# Side-chain replacements in a nanobody against a RelE/StbE toxin

The target is a bacterial type II toxin-antitoxin system mRNA interferase toxin of the RelE/StbE family.

Target sequence: MREVVTISSFKKDYKRLKRSGHYVMEELKNVVEQLANDEPLPEKYCDHALAGNLRNYRECHFKPDWLLVYQLQPNELVLVRTGSHSELF

Starting nanobody, numbered sequentially along the chain: EVQLVESGGGLVQAGGSLRLSCAASGFTTSFYSMYWYRQAPGKQRVVVASIYSSGSTKYSNSVKGRFTISRDNAKNTVYLQMNSLKPEDTAVYYCARWRLTFDGGVVHWGQGTQVTVSS

Every structure here is modelled, and every effect on binding is a computed judgment of the predicted interface rather than a measurement.

## CDR residues around target E33 and E39

The first design makes the replacements Y52N/W98F, and predicted affinity falls relative to the starting nanobody. Binder Y52, in CDR2, rests against target E33 and hydrogen-bonds to E39, while binder W98, in CDR3, lies against target M1, K29, V32 and E33. The variant cannot be placed reliably on the target. Both new side chains are smaller, so lost packing is a plausible cause, though their effects cannot be separated. The starting nanobody remains the baseline, the best design so far and the one on which the next is built.

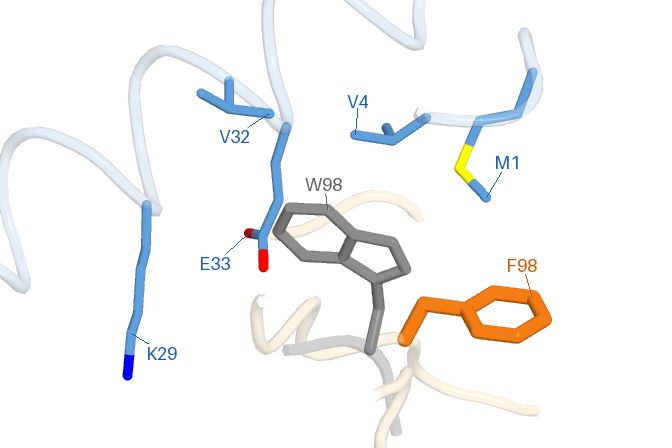
W98F beside target M1, V4, K29, V32 and E33, with the old side chain in gray, the new one in orange and target residues in blue. Dashes in these pictures mark polar contacts in a single prediction; the description keeps to bonds found in a majority of the models.

K58L, in CDR2, is expected to hurt binding. The lysine forms a salt bridge with target E39 and donates a hydrogen bond to the backbone of target N37. A leucine side chain can do neither, which may explain the result, although its position is uncertain in the model. The baseline keeps K58.

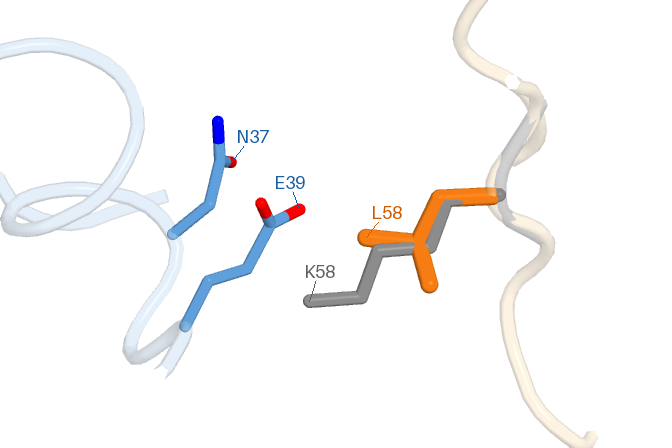
K58L, overlaid on the earlier design's pose, near target N37 and E39.

For Y35W/Y52F/G104A, the predicted effect is negative. Binder Y35, in CDR1, touches target M1 and hydrogen-bonds to E33 and N37. Binder Y52 bonds to target E39, and G104 in CDR3 only grazes target V4 and T6. The design removes both tyrosine hydroxyls from a polar patch and adds bulk at 35 and 104. No dependable binding geometry emerges to show which matters most, and none of the replacements is kept.

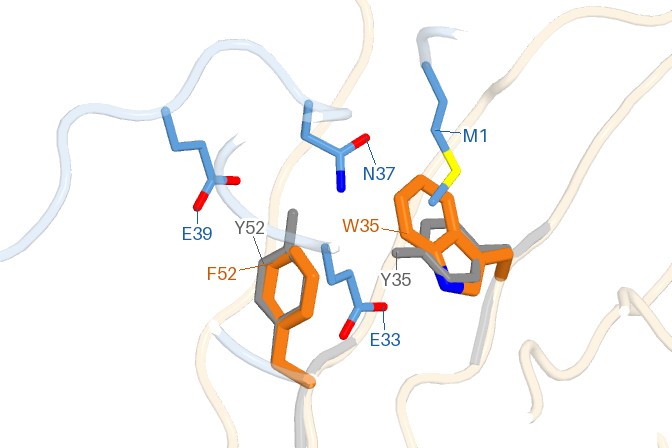
Y35W/Y52F, overlaid on the earlier design's pose, with target M1, E33, N37 and E39.

## CDR3 and its supporting loops

With F102E, predicted affinity rises sharply. The phenylalanine in CDR3 lies against K11, Y14 and K15 on a target helix, and its backbone hydrogen-bonds to target T6. Glutamate keeps the backbone bond and the contacts with Y14 and K15, gives up the one with K11, and adds a salt bridge to K15. An acid plausibly suits this lysine-bearing surface, since its methylene groups can still pack while its tip pairs with a positive charge. This design becomes the baseline.

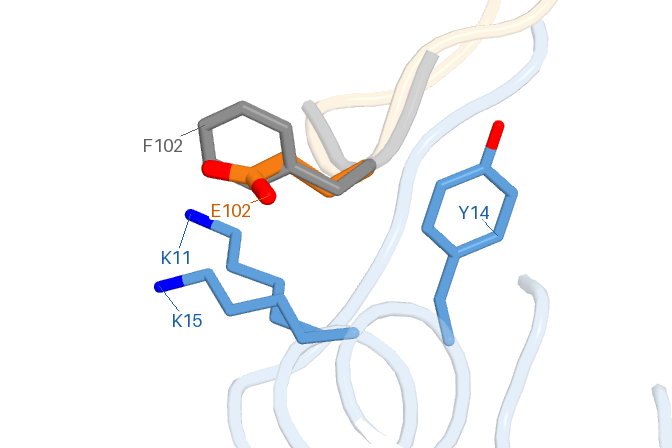
F102E beside target K11, Y14 and K15.

G104D is predicted to be very harmful and is dropped. Binder G104 skims the target strand at V4, V5 and T6, between binder residues 102 and 105, whose backbones bond to that strand. The aspartate variant has no trustworthy placement. There may be little room for a side chain here, or the loop may need a backbone shape that glycine adopts easily.

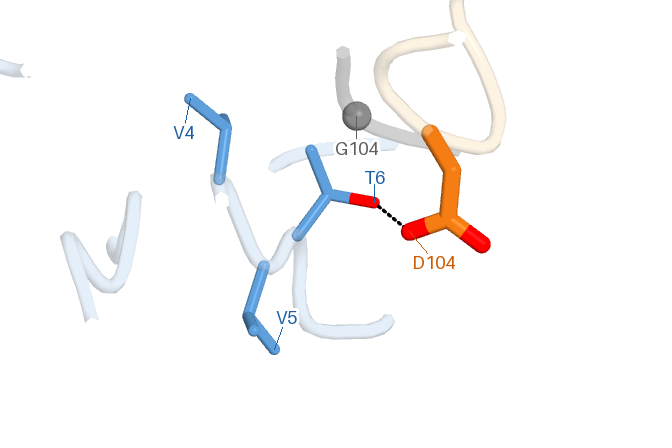
G104D along target V4, V5 and T6.

S33N/K58R is predicted to diminish binding greatly. Binder S33, in CDR1, hydrogen-bonds to target E33, while K58 in this baseline has only a marginal contact with target E39. Asparagine is larger than serine and could crowd its site, whereas arginine preserves the positive charge. With the complex poorly defined, neither can be blamed individually, and the baseline stands.

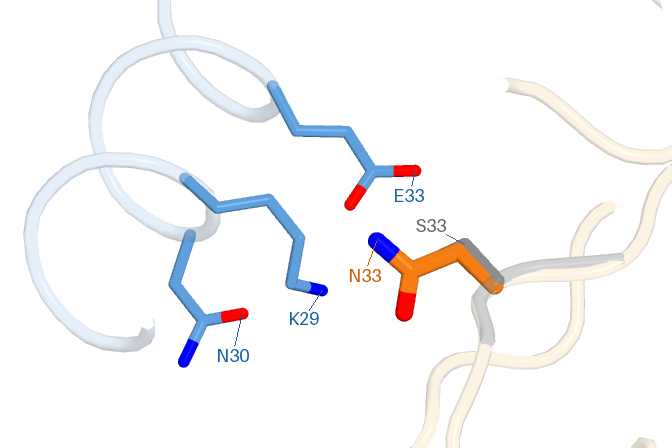
S33N, overlaid on the earlier design's pose, near target K29, N30 and E33.

E102W is predicted to be harmless, leaving the design about level with the baseline. Tryptophan loses the salt bridge to target K15 but retains the backbone bond to T6 and covers K11, Y14 and K15. A negative charge is therefore not essential here. The broad ring may compensate through packing, although phenylalanine touches the same residues and fares much worse, so the contacts alone do not explain the difference. E102 stays.

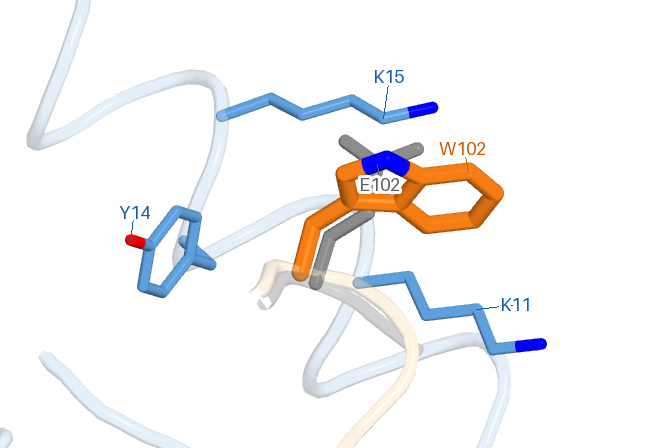
E102W beside target K11, Y14 and K15.

Predicted affinity falls steeply with W98Y. Binder W98 spans target M1 and the helix residues K29, V32 and E33, and with tyrosine the nanobody finds no convincing position. The likely lesson is that an aromatic ring alone is insufficient: this site seems to need the size and shape of tryptophan's fused rings. W98 is retained.

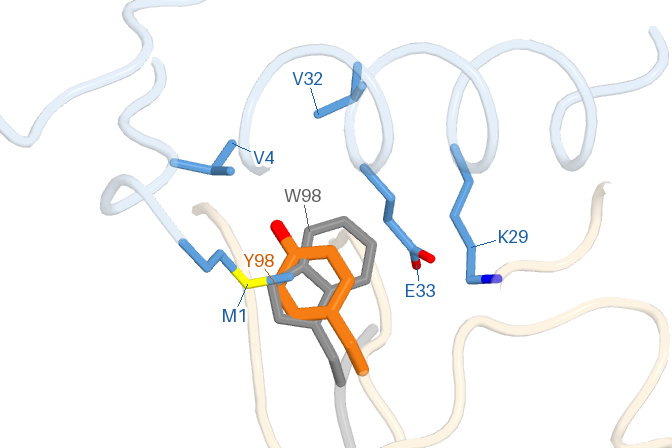
W98Y among target M1, V4, K29, V32 and E33.

T101M/E102K is expected to hurt badly. Binder T101 only brushes target Y14, whereas E102 pairs with target K15. Lysine at 102 would bring a positive charge close to target K11 and K15, making repulsion a reasonable inference. The variant's contacts are unresolved, however, and methionine may contribute. Both replacements are set aside.

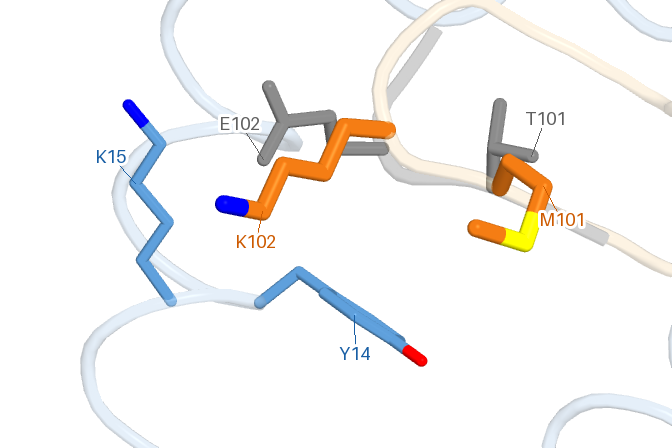
T101M/E102K near target Y14 and K15.

The predicted effect of Y52D/L100K/E102D is strongly negative, and the baseline is unchanged. No reliable complex results, but the original contacts suggest a cost for each replacement. Aspartate at 52 puts an acid where tyrosine meets target E33 and E39. Lysine at 100 brings a charge where leucine nestles against target L28, K29 and V32. Aspartate at 102 shortens the side chain that reaches target K15.

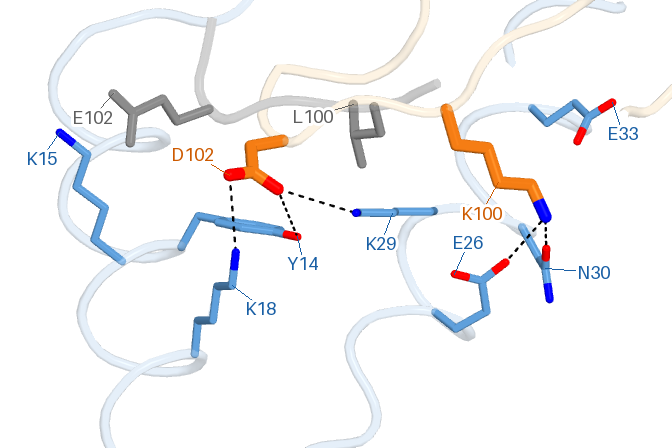
L100K/E102D with target Y14, K15, K18, E26, K29, N30 and E33.

## The binder's serines along the target helix

S33N/S53Y/V107L is predicted to diminish binding. Binder N33 still touches target E33 but lacks serine's hydrogen bond. In CDR2, Y53 trades the bond from S53 to target E26 for a glancing contact with Q34, while position 107 in CDR3 has no lasting target contact in either form. Elsewhere, binder W98 gains contact with target V4 and binder Y52 loses its packing against target E33. The missing hydrogen bonds may outweigh the gain, and the design is not carried forward.

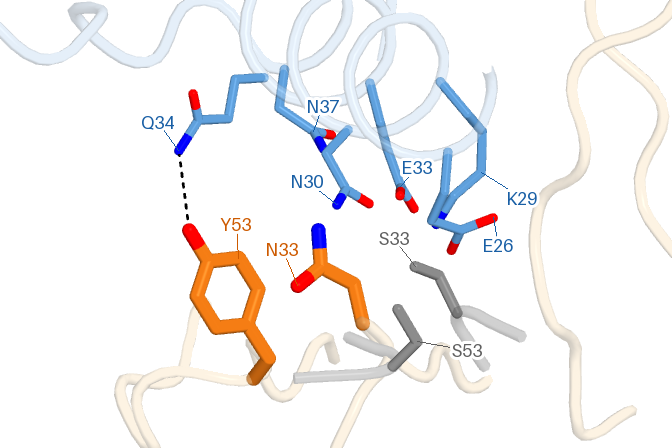
S33N/S53Y with target E26, K29, N30, E33, Q34 and N37.

## CDR3 beside the target strand

G105W has a large negative predicted effect. Binder G105 makes a backbone-to-backbone hydrogen bond with target V4, which requires the chains to lie close together. Tryptophan could force them apart or distort the loop, though the model settles on no clear arrangement. The glycine remains.

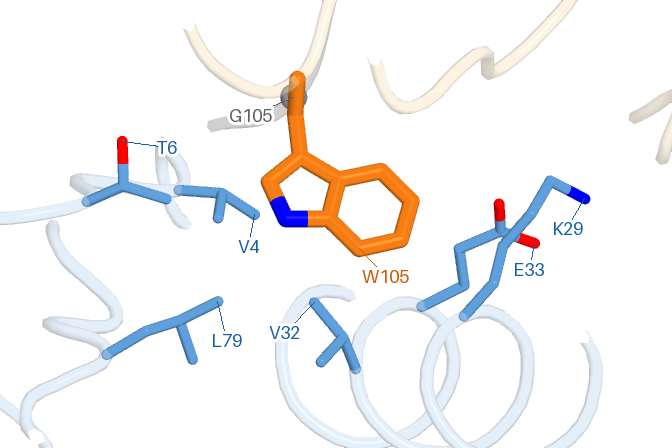
G105W with target V4, T6, K29, V32, E33 and L79.

With E102N/D103W, predicted affinity falls a long way. In the baseline, binder E102 and D103 form salt bridges with target K15 and K11, respectively. This design removes both charges and cannot be positioned with confidence. Since neutral tryptophan is tolerated at 102, losing that charge is an incomplete explanation; asparagine may offer too little packing in exchange, or W103 may fit poorly. Both acids are kept.

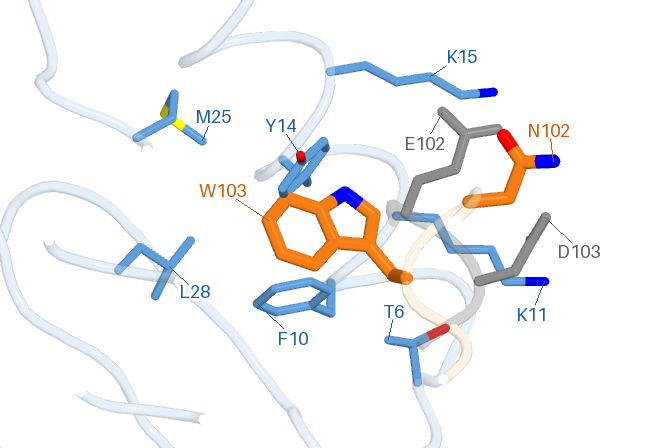
E102N/D103W, overlaid on the earlier design's pose, with target T6, F10, K11, Y14, K15, M25 and L28.

## Charged residues at the rim

F31D/K58R/R99E is expected to help. Binder R58 lies against target E39 and forms a salt bridge, where the baseline's lysine hardly reaches it. In CDR1, a faint contact between F31 and target E26 gives way to one between D31 and target K29. Position 99 in CDR3 has no consistent target contact before or after. The arginine bridge is the most visible gain, but the credit belongs to the group, and all three replacements enter the baseline.

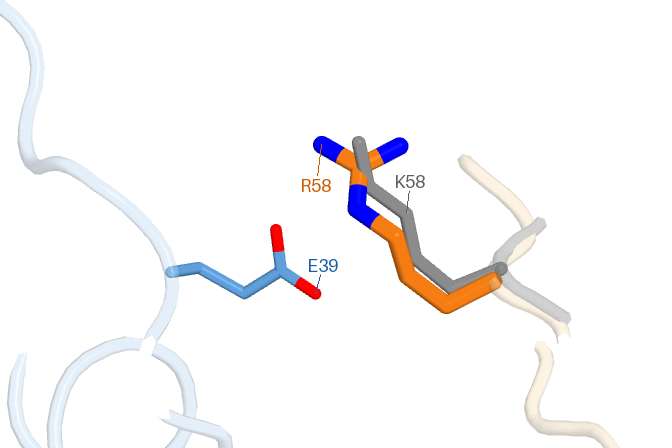
K58R beside target E39.

R58D/T101M/G104T is predicted to be severely harmful and is discarded. Aspartate at 58 would face target E39 with a like charge in place of a salt bridge. Binder T101 lightly touches target T6 and Y14, and G104 lightly touches V4 and T6. The new contacts are uncertain, but repulsion at 58 and crowding by a branched side chain at 104 are both plausible.

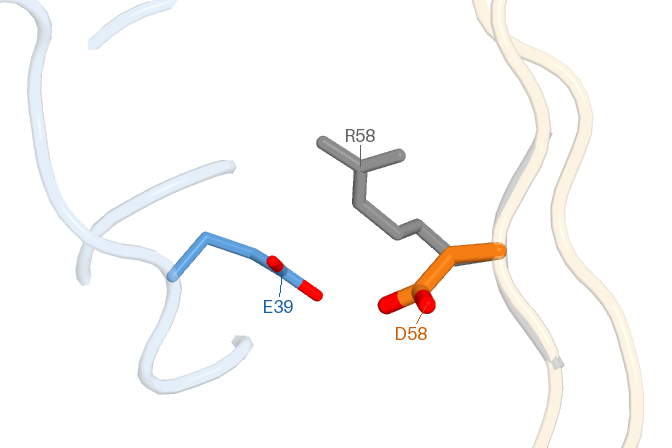
R58D, overlaid on the earlier design's pose, beside target E39.

## CDR1 and the later part of CDR3

For S33N alone, predicted affinity falls. Asparagine both hydrogen-bonds to target E33 and presses against it, yet other contacts disappear: binder Y52 no longer packs against target E33, binder S53 loses its bond to target E26, and binder R58 loses its packing against target E39. The larger residue seems to keep its own bond at its neighbors' expense, which is a reason to look beyond the replaced position. S33 stays.

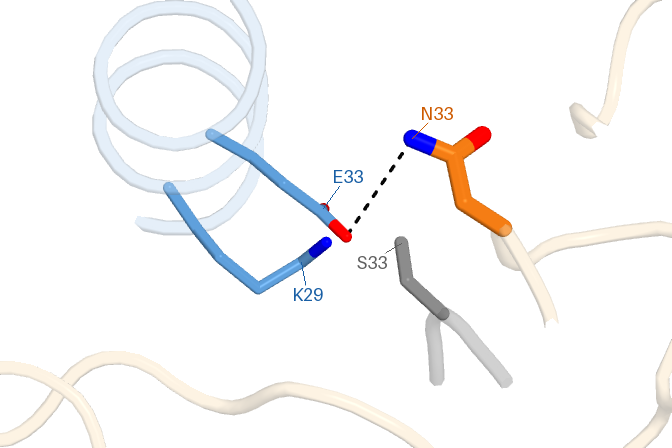
S33N beside target K29 and E33.

S33L/D103S is predicted to diminish binding markedly. Leucine touches target E33 without a hydrogen bond, and serine at 103 only grazes target T6 and K11, giving up the salt bridge. Binder Y35 also loses its bonds to target E33 and N37, as does S53 its bond to target E26. A new backbone hydrogen bond between binder D31 and target K29 apparently cannot offset the damage to this polar network. The baseline holds.

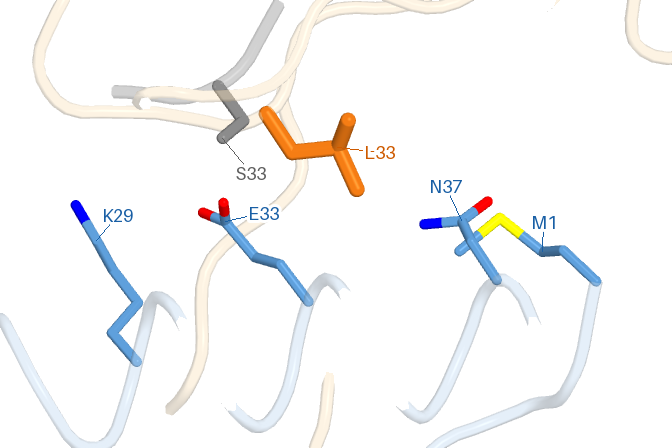
S33L with target M1, K29, E33 and N37.

T29F/V107L is predicted to boost binding. Neither binder position, 29 in CDR1 or 107 in CDR3, keeps steady contact with the target before or after. Nearby, binder D31 gains a backbone hydrogen bond with target K29 and settles against E26 despite their like charges. The bond from binder S53 to target E26 and the packing of R58 against target E39 are lost. These mixed changes do not explain the gain, though altered loop shape is a possibility. Both replacements join the baseline.

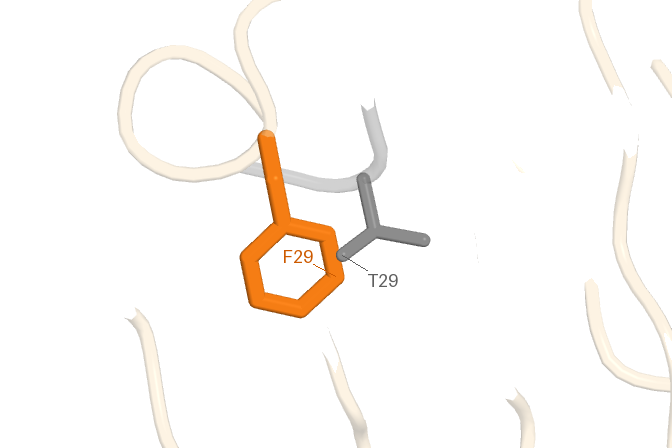
T29F, with no target residue close enough to be drawn.

S33E/D103A is expected to hurt. The binder's new glutamate sits close to target E33, turning a hydrogen bond into a meeting of like charges. Alanine at 103 makes a backbone bond to target T6 but has no salt bridge to K11. Binder R58 gains contact with target N37, while the bonds from binder D31 to target K29 and from binder Y52 to target N37 vanish. Poorer charge pairing at either site could be responsible, and neither replacement is kept.

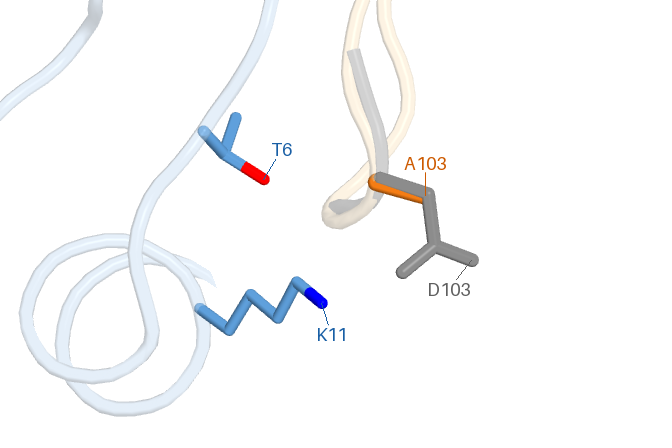
D103A beside target T6 and K11.

## The interface as a whole

The best design carries T29F/F31D/K58R/R99E/F102E/V107L. Its predicted affinity is far above that of the starting nanobody, and its interface is modelled with confidence.

Final sequence: EVQLVESGGGLVQAGGSLRLSCAASGFTFSDYSMYWYRQAPGKQRVVVASIYSSGSTRYSNSVKGRFTISRDNAKNTVYLQMNSLKPEDTAVYYCARWELTEDGGVLHWGQGTQVTVSS

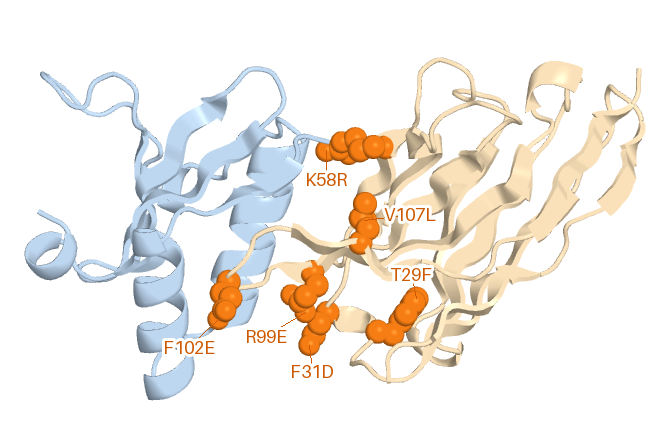
The whole final complex, with the target in pale blue, the binder in pale orange and side chains that differ from the start as orange spheres.

The predictions favor a hydrophobic center built from binder W98, against target M1, V4, K29, V32 and E33, and L100, against target Y14, L28, K29 and V32. Even tyrosine is a poor substitute at 98. Beside the target strand, they favor glycines at binder 104 and 105, which probably let the backbones approach and bond.

Toward target Y14 and K15, binder 102 does best with glutamate or tryptophan, and D103 supplies a partner for target K11. Around target E33, N37 and E39, the favored set is a small serine at binder 33, hydrogen-bonding tyrosines at 35 and 52, and a positive side chain at 58. The evidence for 35, 52, 100 and 103 comes only from combined replacements, as does the support for F29, D31, R58, E99 and L107.

The predictions argue against shrinking W98, enlarging S33, adding side chains at 104 or 105, and removing the tyrosine hydroxyls. They also disfavor designs that put an acid at binder 33, 52 or 58, opposite the target's glutamates, or a lysine at binder 100 or 102.